# Refining a minibinder against a Planococcaceae rRNA methyltransferase

The target was an rRNA methyltransferase from Planococcaceae, possibly a single domain of it.

Target sequence: MWVSHNGKLVHMKDASRHRYKTYIKEDVLANLKELAAAHHTEVGYLLENGVMHLLEEDALTLPKQPRCAKKEFRTTMDAALFNTLTARAKQLGVPINRLLQEAVHYIDIGTVKRKDYRYRIESLK

Starting binder sequence: QLSPEIQRLLRRLIRVAGSMRSFIEGQIRHWIRRYRRSGDKRAAERRIRRKVNRYLRYFRHHHQ

Modelled complex:
Amino acid sequence: MWVSHNGKLVHMKDASRHRYKTYIKEDVLANLKELAAAHHTEVGYLLENGVMHLLEEDALTLPKQPRCAKKEFRTTMDAALFNTLTARAKQLGVPINRLLQEAVHYIDIGTVKRKDYRYRIESLK
Amino acid sequence: QLSPEIQRLLRRLIRVAGSMRSFIEGQIRHWIRRYRRSGDKRAAERRIRRKVNRYLRYFRHHHQ
Repeated sequence: MWVSHNGKLVHMKDASRHRYKTYIKEDVLANLKELAAAHHTEVGYLLENGVMHLLEEDALTLPKQPRCAKKEFRTTMDAALFNTLTARAKQLGVPINRLLQEAVHYIDIGTVKRKDYRYRIESLK
Repeated sequence: QLSPEIQRLLRRLIRVAGSMRSFIEGQIRHWIRRYRRSGDKRAAERRIRRKVNRYLRYFRHHHQ
């Protein structure tokens, strides 16, 4: 999205993304990488999609998870979405990372955005 | 009280998931939770059928 700021046209897409890190079970991350490749998307878009659907839930049940080896994964998501996720985690009294891990179950692969999204001609036209 | 058709599809999906079985089981548990809370069970089953068939198509091409 291109917007005017102080008389200059500024591309807001990069400014609207929040960088974050999460900890994901190694086998789950491998599965997400495989799905991302097969569906021409990114793991970060899969997680973002899952977060969107998770946040649509009025009542969340968060089962206790057994301890397991997890791998650090760094990515981005829409900044407004991340702010909503943060507020929800605070409301529930849980770490943000717990909601990110749960969001994996909420992924709807049929609605995830494609990795060529960044390079498309702007929809302002 | 999922229909017998959907139950068969879910069992088939688990059978063909291979290394993704745990991921798929998590997806299925989520779909069933949403189905149970749904006010329109027929619509919820249609959504589950669509998601199952999408994954079955994927596994047919990539993890047979």

All structures and outcomes here were computed predictions, and none was measured in a laboratory.

## Round 1: Arg12Glu + Arg54Gln

The binder's Arg12, in helix 1, had no lasting contact with the target, while its Arg54, in helix 3, lay against the target's Ile109 and Gly110. The Arg12Glu + Arg54Gln change seemed to hurt predicted binding, so the starting design remained the running best.

Glu12 also stayed clear of the target, and Gln54 kept Ile109 but no longer reached Gly110. Elsewhere, the binder's Gln27 lost a hydrogen bond to the backbone of target His105, and its Arg33 lost a salt bridge with target Glu102. Both substitutions made the binder less positive, which may matter near acidic target residues, but their effects could not be separated.

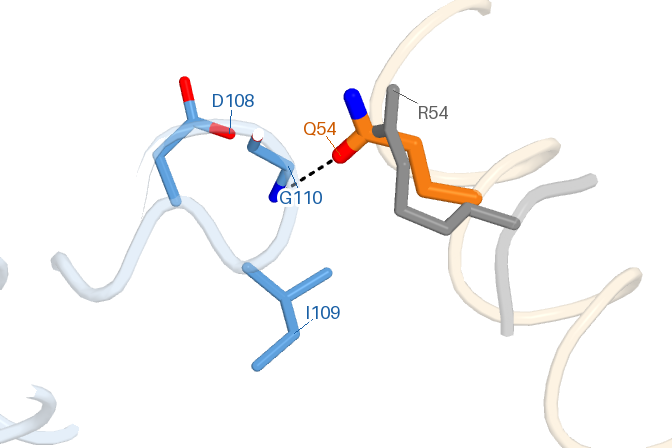
Arg54Gln is shown near target Asp108, Ile109 and Gly110, with the old side chain gray, the new one orange and the target's residues blue. Each close-up shows one of several predicted models, with close polar atoms joined by dashes; some don't hold up in repeat predictions, and the text doesn't count them.

## Round 2: Asp40Asn

Asp40 sat in a binder loop and did not consistently touch the target. Carrying Asp40Asn, the binder was predicted to bind less well than the running best, and the substitution was dropped.

Asn40 formed no stable contact either, so the contacts did not explain the decline.

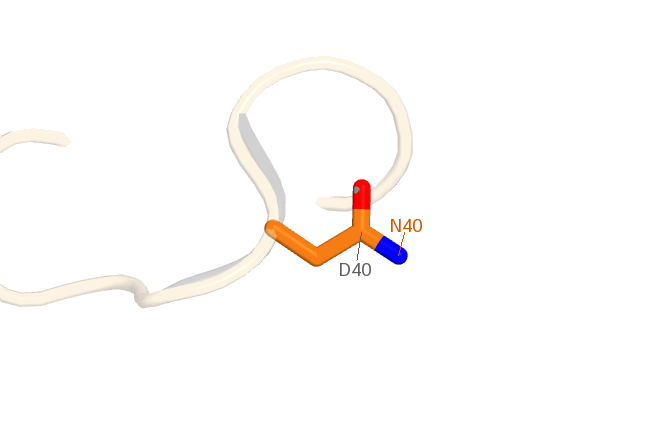
Asp40Asn is shown with the old binder laid onto the new pose and no target residue near enough to draw.

## Round 3: Ser22Arg

Ser22, in the binder's helix 2, had no regular partner on the target. Predicted affinity with Ser22Arg declined from the running best, and serine was retained.

Arg22 only grazed the target's Asp27 and Asn31. The binder's Arg33 gained contact with target Pro63, but its Gln27 lost the bond to the His105 backbone and its Arg37 lost a salt bridge with target Glu57. The long side chain may have nudged the helix without gaining a firm hold of its own.

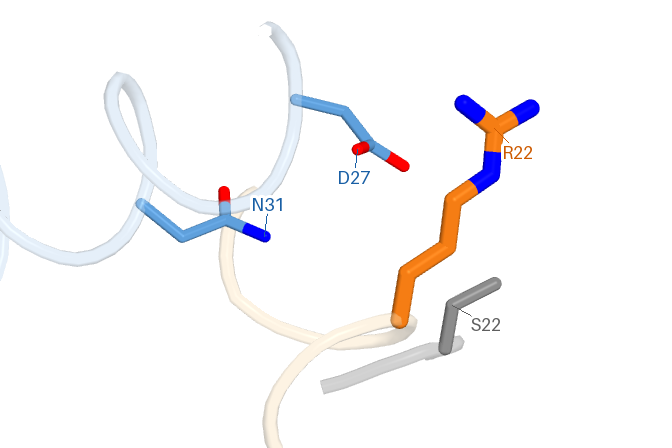
Ser22Arg is shown beside target Asp27 and Asn31.

## Round 4: Lys51Leu

The binder's Lys51, in helix 3, formed a salt bridge with the target's Asp108. The Lys51Leu change appeared to weaken modelled binding and was set aside.

Leu51 still rested against Asp108, but a hydrocarbon side chain cannot pair with a carboxylate. The binder's Arg54 also left target Ile109 and Gly110, and its Arg37 parted from target Glu57. New contacts from binder Ser19, Gln27 and Arg34, to target Glu34, His105 and Tyr106 respectively, apparently did not make up for these losses.

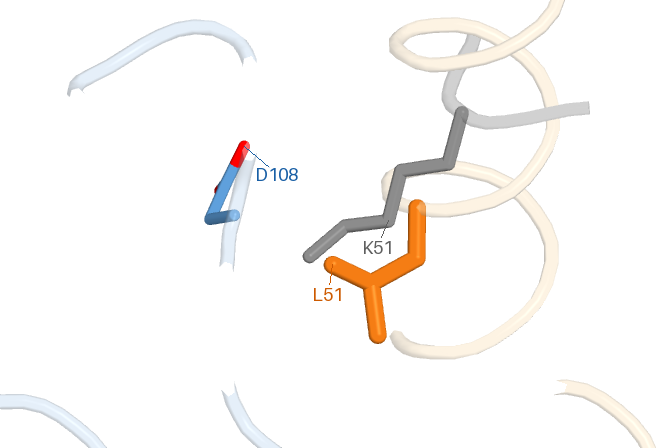
Lys51Leu is shown beside target Asp108.

## Round 5: Arg54Lys + Tyr58Glu

In the binder's helix 3, Arg54 touched target Ile109 and Gly110, while Tyr58 hydrogen-bonded to target Glu34 and nestled against Leu35, Ala38 and His39. With Arg54Lys + Tyr58Glu, predicted binding was greatly impaired relative to the running best, and neither was kept.

The variant could not be placed reliably on the target. Glutamate would put a negative charge near Glu34 and remove a ring from a partly hydrophobic patch, a plausible cost, although the lysine may also have contributed.

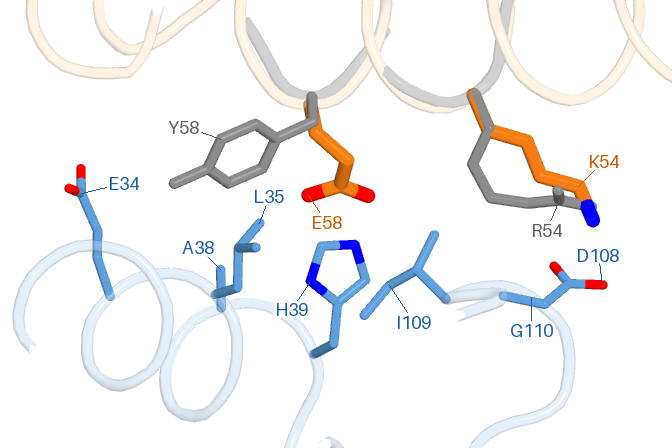
Tyr58Glu + Arg54Lys is laid onto the earlier pose, near target Glu34, Leu35, Ala38, His39, Asp108, Ile109 and Gly110.

## Round 6: Gln27Tyr + Lys51Glu

The binder's Gln27, in helix 2, hydrogen-bonded to the backbone of target Val104 and His105, and its Lys51 paired with target Asp108. Computed affinity for Gln27Tyr + Lys51Glu fell far below the running best, and the pair was discarded.

No trustworthy binding arrangement emerged. A bulky tyrosine would struggle to reproduce the glutamine amide's backbone bonds, and Glu51 would face a like charge. Either or both could have been responsible.

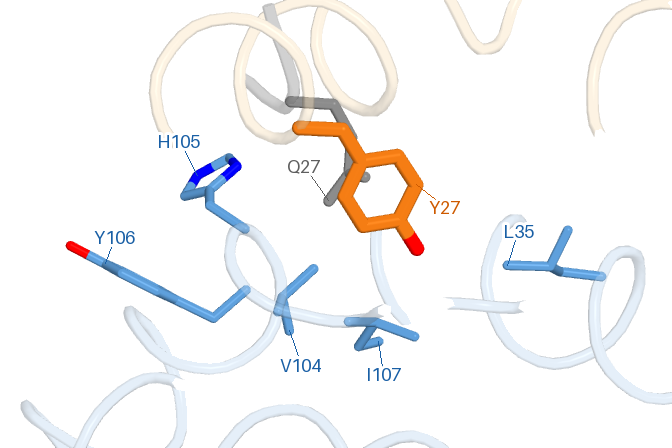
Gln27Tyr is shown with target Leu35, Val104, His105, Tyr106 and Ile107.

## Round 7: Met20Leu

Met20, near the start of the binder's helix 2, lay across the target's Asn31, Glu34 and Leu35. The Met20Leu change seemed to hurt badly in the prediction, so methionine stayed.

The binder's position on the target became uncertain. Leucine is hydrophobic like methionine, but it is shorter and branched, which suggested that reach and shape mattered here more than greasiness alone.

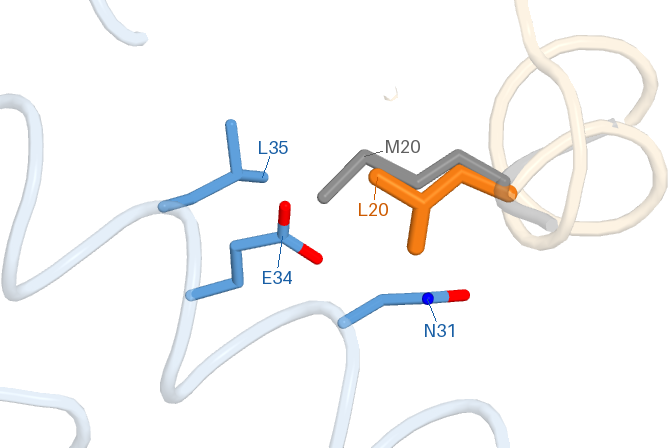
Met20Leu is laid onto the earlier pose, beside target Asn31, Glu34 and Leu35.

## Round 8: Tyr58Phe

The binder's Tyr58 hydrogen-bonded to target Glu34 and set its ring against Leu35, Ala38 and His39. Carrying Tyr58Phe, the binder was expected to bind much more weakly than the running best, which therefore stood.

Phe58 kept Leu35 and Ala38 but lost His39 and, lacking a hydroxyl, the bond to Glu34. Binder Gln27 traded its backbone bond to target His105 for simple packing, while binder Phe23 reached target Leu32 and Arg37 bonded to target Thr61. The hydroxyl probably helped seat the ring and, through it, the wider interface.

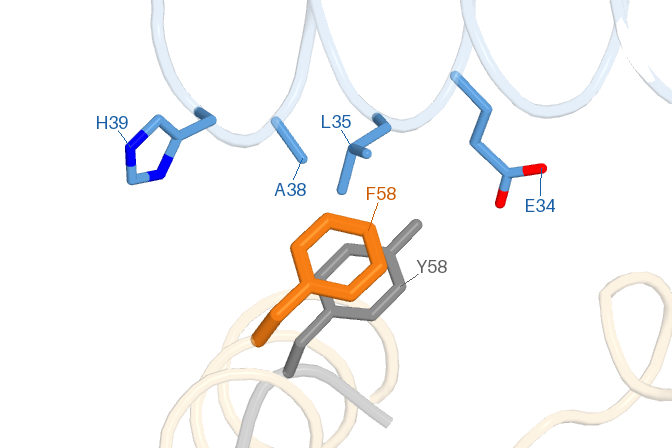
Tyr58Phe is shown with target Glu34, Leu35, Ala38 and His39.

## Round 9: His30Asn

His30, midway along the binder's helix 2, leaned on the target's His105 and Tyr106. Predicted affinity with His30Asn improved, and this variant became the running best.

Asn30 preserved that packing and added a hydrogen bond to the backbone of His105. A smaller polar side chain probably fitted closely enough to satisfy a backbone group that the histidine ring had not engaged.

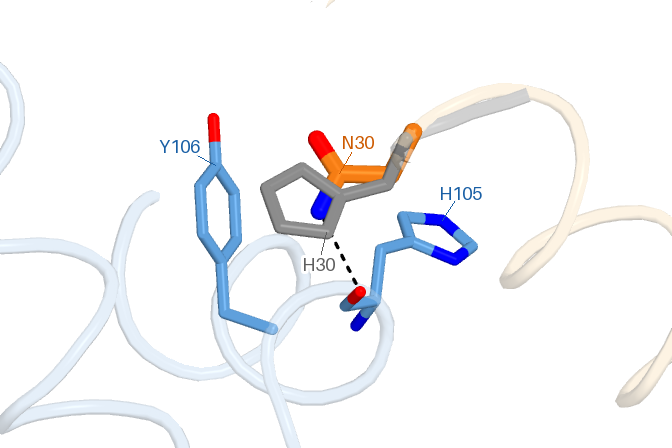
His30Asn is shown beside target His105 and Tyr106.

## Round 10: Tyr58Phe

In the running best, now containing Asn30, the binder's Tyr58 touched target Leu35, Ala38 and His39 but showed no hydrogen bond to Glu34. The Tyr58Phe change appeared to hurt predicted binding and was not adopted.

Phe58 had the same neighbors as the tyrosine, so the contacts offered no explanation. The penalty was milder than in round 8, perhaps because there was no bond to lose, but the preference for tyrosine evidently went beyond that bond.

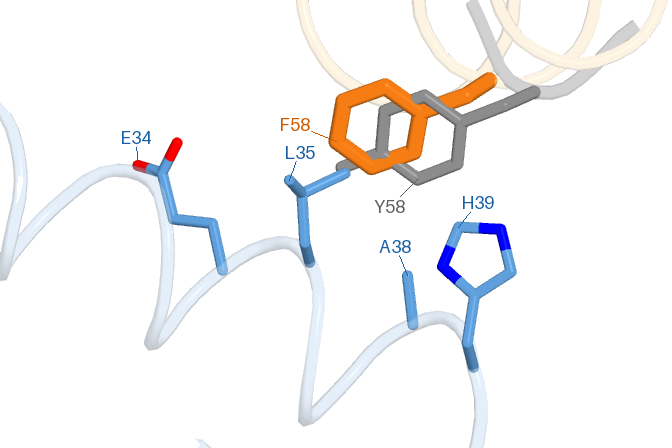
Tyr58Phe in the Asn30 binder is shown with target Glu34, Leu35, Ala38 and His39.

## Round 11: Tyr58Gly

The ring of the binder's Tyr58 covered target Leu35, Ala38 and His39. With Tyr58Gly, the binder was severely impaired in modelled binding compared with the running best, and tyrosine was kept.

The complex could not be modelled with confidence. Glycine leaves no side chain to cover the patch and tends to destabilize helices, and both effects may have counted.

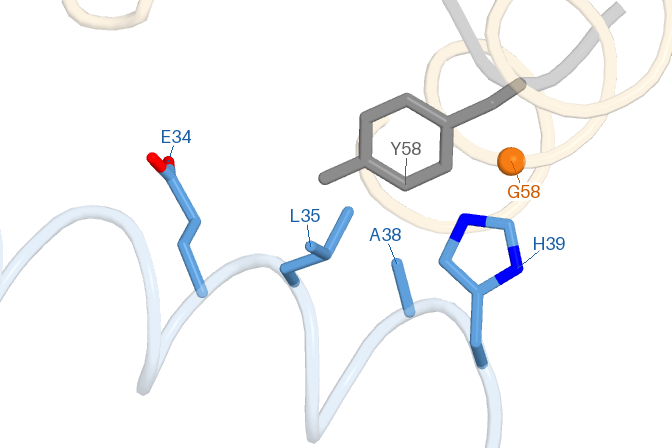
Tyr58Gly is shown with target Glu34, Leu35, Ala38 and His39.

## Round 12: Phe23Gln

Phe23, in the binder's helix 2, nestled among the target's Asn31, Leu35 and Val104. Predicted affinity with Phe23Gln dropped sharply from the running best, and the substitution was rejected.

The variant found no dependable placement. Leucine and valine offer a nonpolar surface that suits an aromatic ring, whereas a glutamine amide buried there would probably give up water without finding adequate partners.

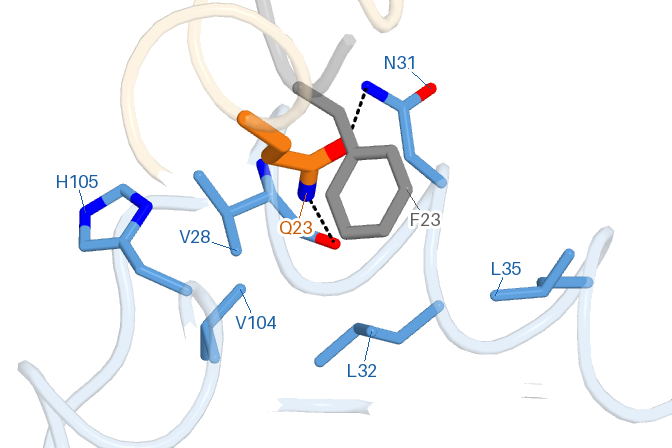
Phe23Gln is shown among target Val28, Asn31, Leu32, Leu35, Val104 and His105.

## Round 13: Arg37Lys

The binder's Arg37, late in helix 2, formed a salt bridge with target Glu57 and a hydrogen bond to the backbone of target Ala59. The Arg37Lys change seemed to do essentially nothing to predicted binding, so the running best kept its arginine.

Lys37 retained the backbone bond but lost the salt bridge. That particular pairing was apparently dispensable, at least while the position remained positively charged.

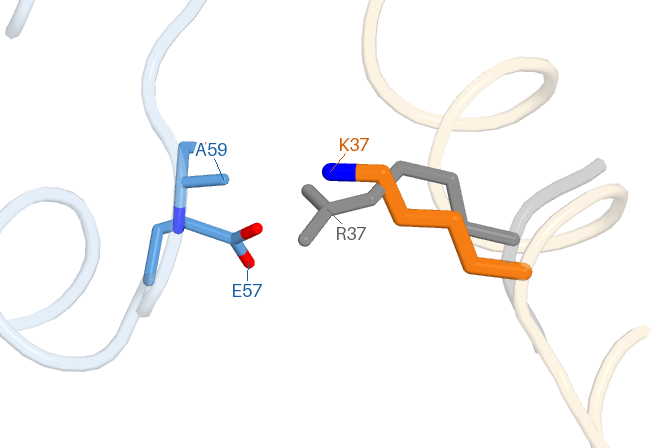
Arg37Lys is shown beside target Glu57 and Ala59.

## Round 14: Arg54Leu

The binder's Arg54 stretched along the target's Ile109 and Gly110. Carrying Arg54Leu, the binder was predicted to bind far less well than the running best, and leucine was not taken forward.

Leu54 lost Ile109 and only brushed Gly110. Although leucine might seem a natural partner for isoleucine, this site may suit a longer side chain that packs with its stem and leaves a polar tip in water.

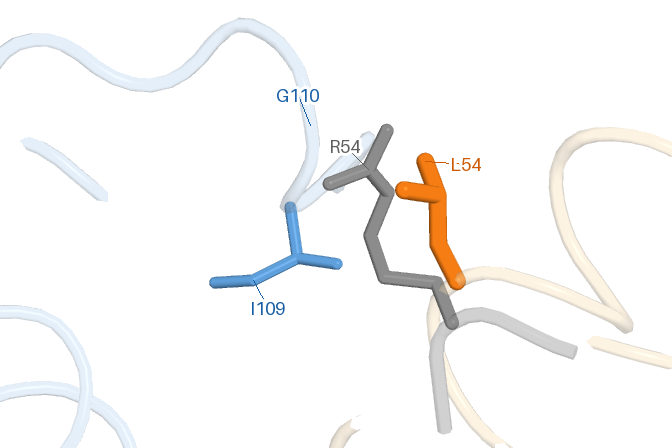
Arg54Leu is shown beside target Ile109 and Gly110.

## Round 15: Phe23Lys + Arg54Val

The binder's Phe23 contacted target Asn31, Leu35 and Val104, and its Arg54 contacted target Ile109 and Gly110. Computed affinity for Phe23Lys + Arg54Val showed a steep decline from the running best, and both were abandoned.

The prediction did not settle on a credible complex. Lysine would bring a charge into a nonpolar site, and valine has even less reach than leucine. Both positions had been sensitive to single substitutions, so neither could be singled out.

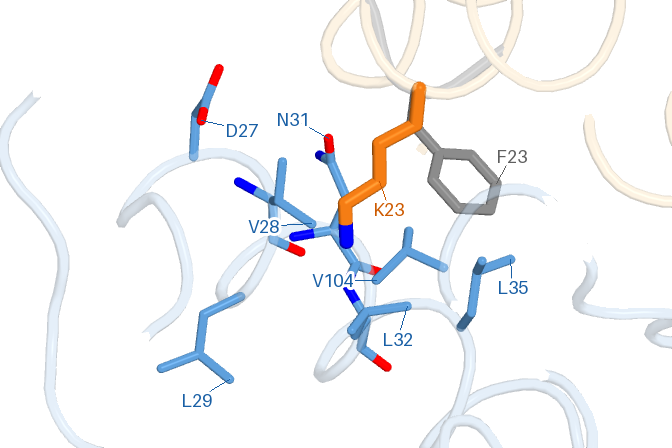
Phe23Lys is laid onto the earlier pose, among target Asp27, Val28, Leu29, Asn31, Leu32, Leu35 and Val104.

## Round 16: Phe23Arg

The binder's Phe23 ring sat against target Asn31, Leu35 and Val104. The Phe23Arg change appeared to damage modelled binding heavily, and phenylalanine remained.

Again the binder could not be positioned reliably. Arginine is large and has a flat end, but it is charged. Together with the glutamine result, this suggested that the site needed hydrophobic bulk.

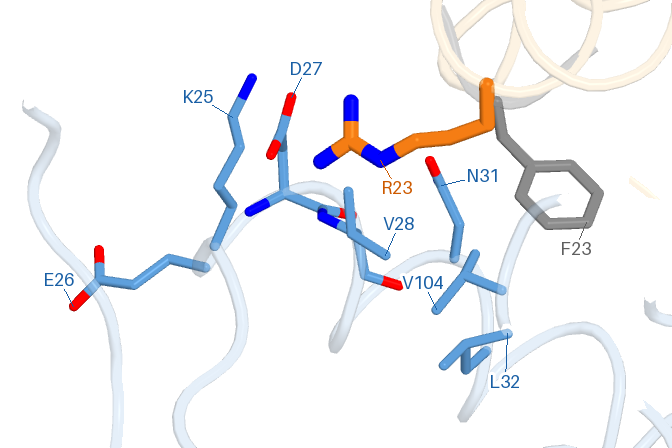
Phe23Arg is laid onto the earlier pose, near target Lys25, Glu26, Asp27, Val28, Asn31, Leu32 and Val104.

## Round 17: Met20Tyr

The binder's Met20 rested on the target helix bearing Asn31, Glu34 and Leu35. With Met20Tyr, the binder was greatly improved in predicted binding and took over as the running best.

Tyr20 maintained that packing and added a hydrogen bond to Glu34. Binder Ser22 gained a hydrogen bond to target Lys25, and binder Gln27 gained another to the backbone of target Ile107, while binder His62 left target Ala38. Tyrosine probably supplied the reach that leucine lacked, with a broad ring for the helix surface and a hydroxyl for the carboxylate.

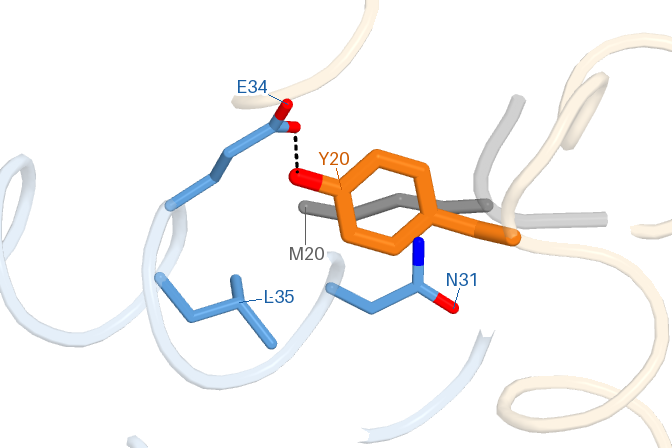
Met20Tyr is shown beside target Asn31, Glu34 and Leu35.

## Round 18: Asn30Thr + Arg54Gln

The binder's Asn30 bonded to the backbone of target His105 and touched His105 and Tyr106, while its Arg54 lay along target Ile109 and Gly110. Predicted affinity with Asn30Thr + Arg54Gln rose above the running best, and both were carried forward.

Thr30 reproduced the asparagine's contacts, Gln54 held Ile109 but released Gly110, and binder Arg33 gained a hydrogen bond to the backbone of target Ala59. These shifts did not clearly explain the gain, and neither substitution was tested alone. Arg54Gln had also been part of the unfavorable pair in round 1, so its effect may have been masked by its partner or depended on the background.

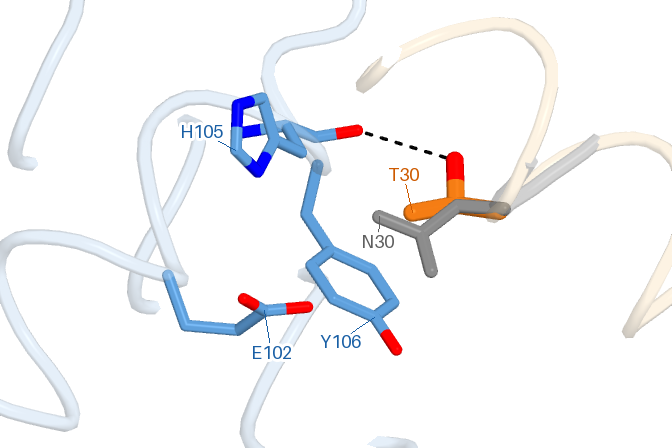
Asn30Thr is shown with target Glu102, His105 and Tyr106.

## Round 19: Gly26Thr

Gly26, in the binder's helix 2, made only glancing contact with the target's His105. The Gly26Thr change seemed to hurt predicted binding greatly and was not kept.

Thr26 pressed against His105, and binder Tyr55 reached target Leu35. However, hydrogen bonds disappeared between the binder's Ser19 backbone and target Asn31, and from binder Gln27 and Arg33 to the backbones of target Ile107 and Ala59. Glycine probably allowed a close approach that the branched side chain obstructed.

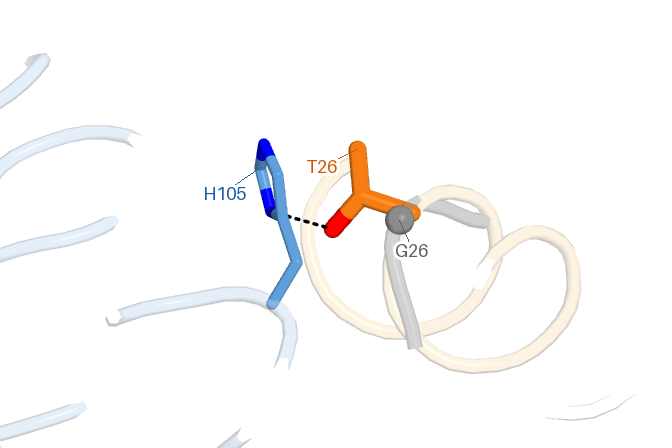
Gly26Thr is shown beside target His105.

## The final design

The overall best came from round 18 and differed from the start by Met20Tyr + His30Thr + Arg54Gln. Its predicted binding was far better than the starting design's, and its interface was modelled with confidence.

Final binder sequence: QLSPEIQRLLRRLIRVAGSYRSFIEGQIRTWIRRYRRSGDKRAAERRIRRKVNQYLRYFRHHHQ

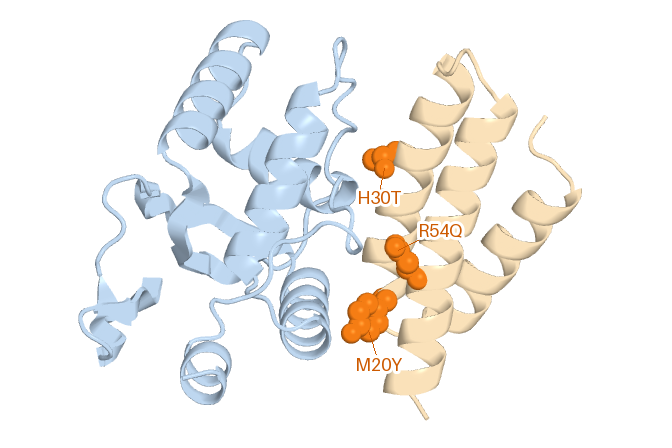
The whole final complex is shown with the target pale blue, the binder pale orange and the side chains that differ from the start as orange spheres.

## What this target wants from a binder

The predictions favored aromatic side chains against the target helix running through Asn31 to His39. Binder Tyr20 combined packing with a hydrogen bond to target Glu34, Phe23 covered target Leu32, Leu35 and Val104, and Tyr58 covered target Leu35, Ala38 and His39. They disfavored leucine at position 20, polar or charged residues at 23, and every replacement tried at 58, even phenylalanine.

Along the target backbone from Val104 to Ile107, the predictions favored hydrogen bonding from binder Gln27 and a small polar residue, asparagine or threonine, at 30. Glycine at 26 was preferred to added bulk. Beside target Ile109, where binder Tyr55 also packed, position 54 accommodated arginine or glutamine but not leucine.

Positive side chains complemented the target's acidic residues, with binder Arg29 meeting Glu102, Arg33 meeting Glu57, and Arg34 meeting Glu56 and Glu57. The predictions also favored keeping binder Lys51, and accepted arginine or lysine at 37. Extra contact alone was no guide, since Arg22 and Thr26 both touched the target more while bonds elsewhere were lost and predicted binding fell.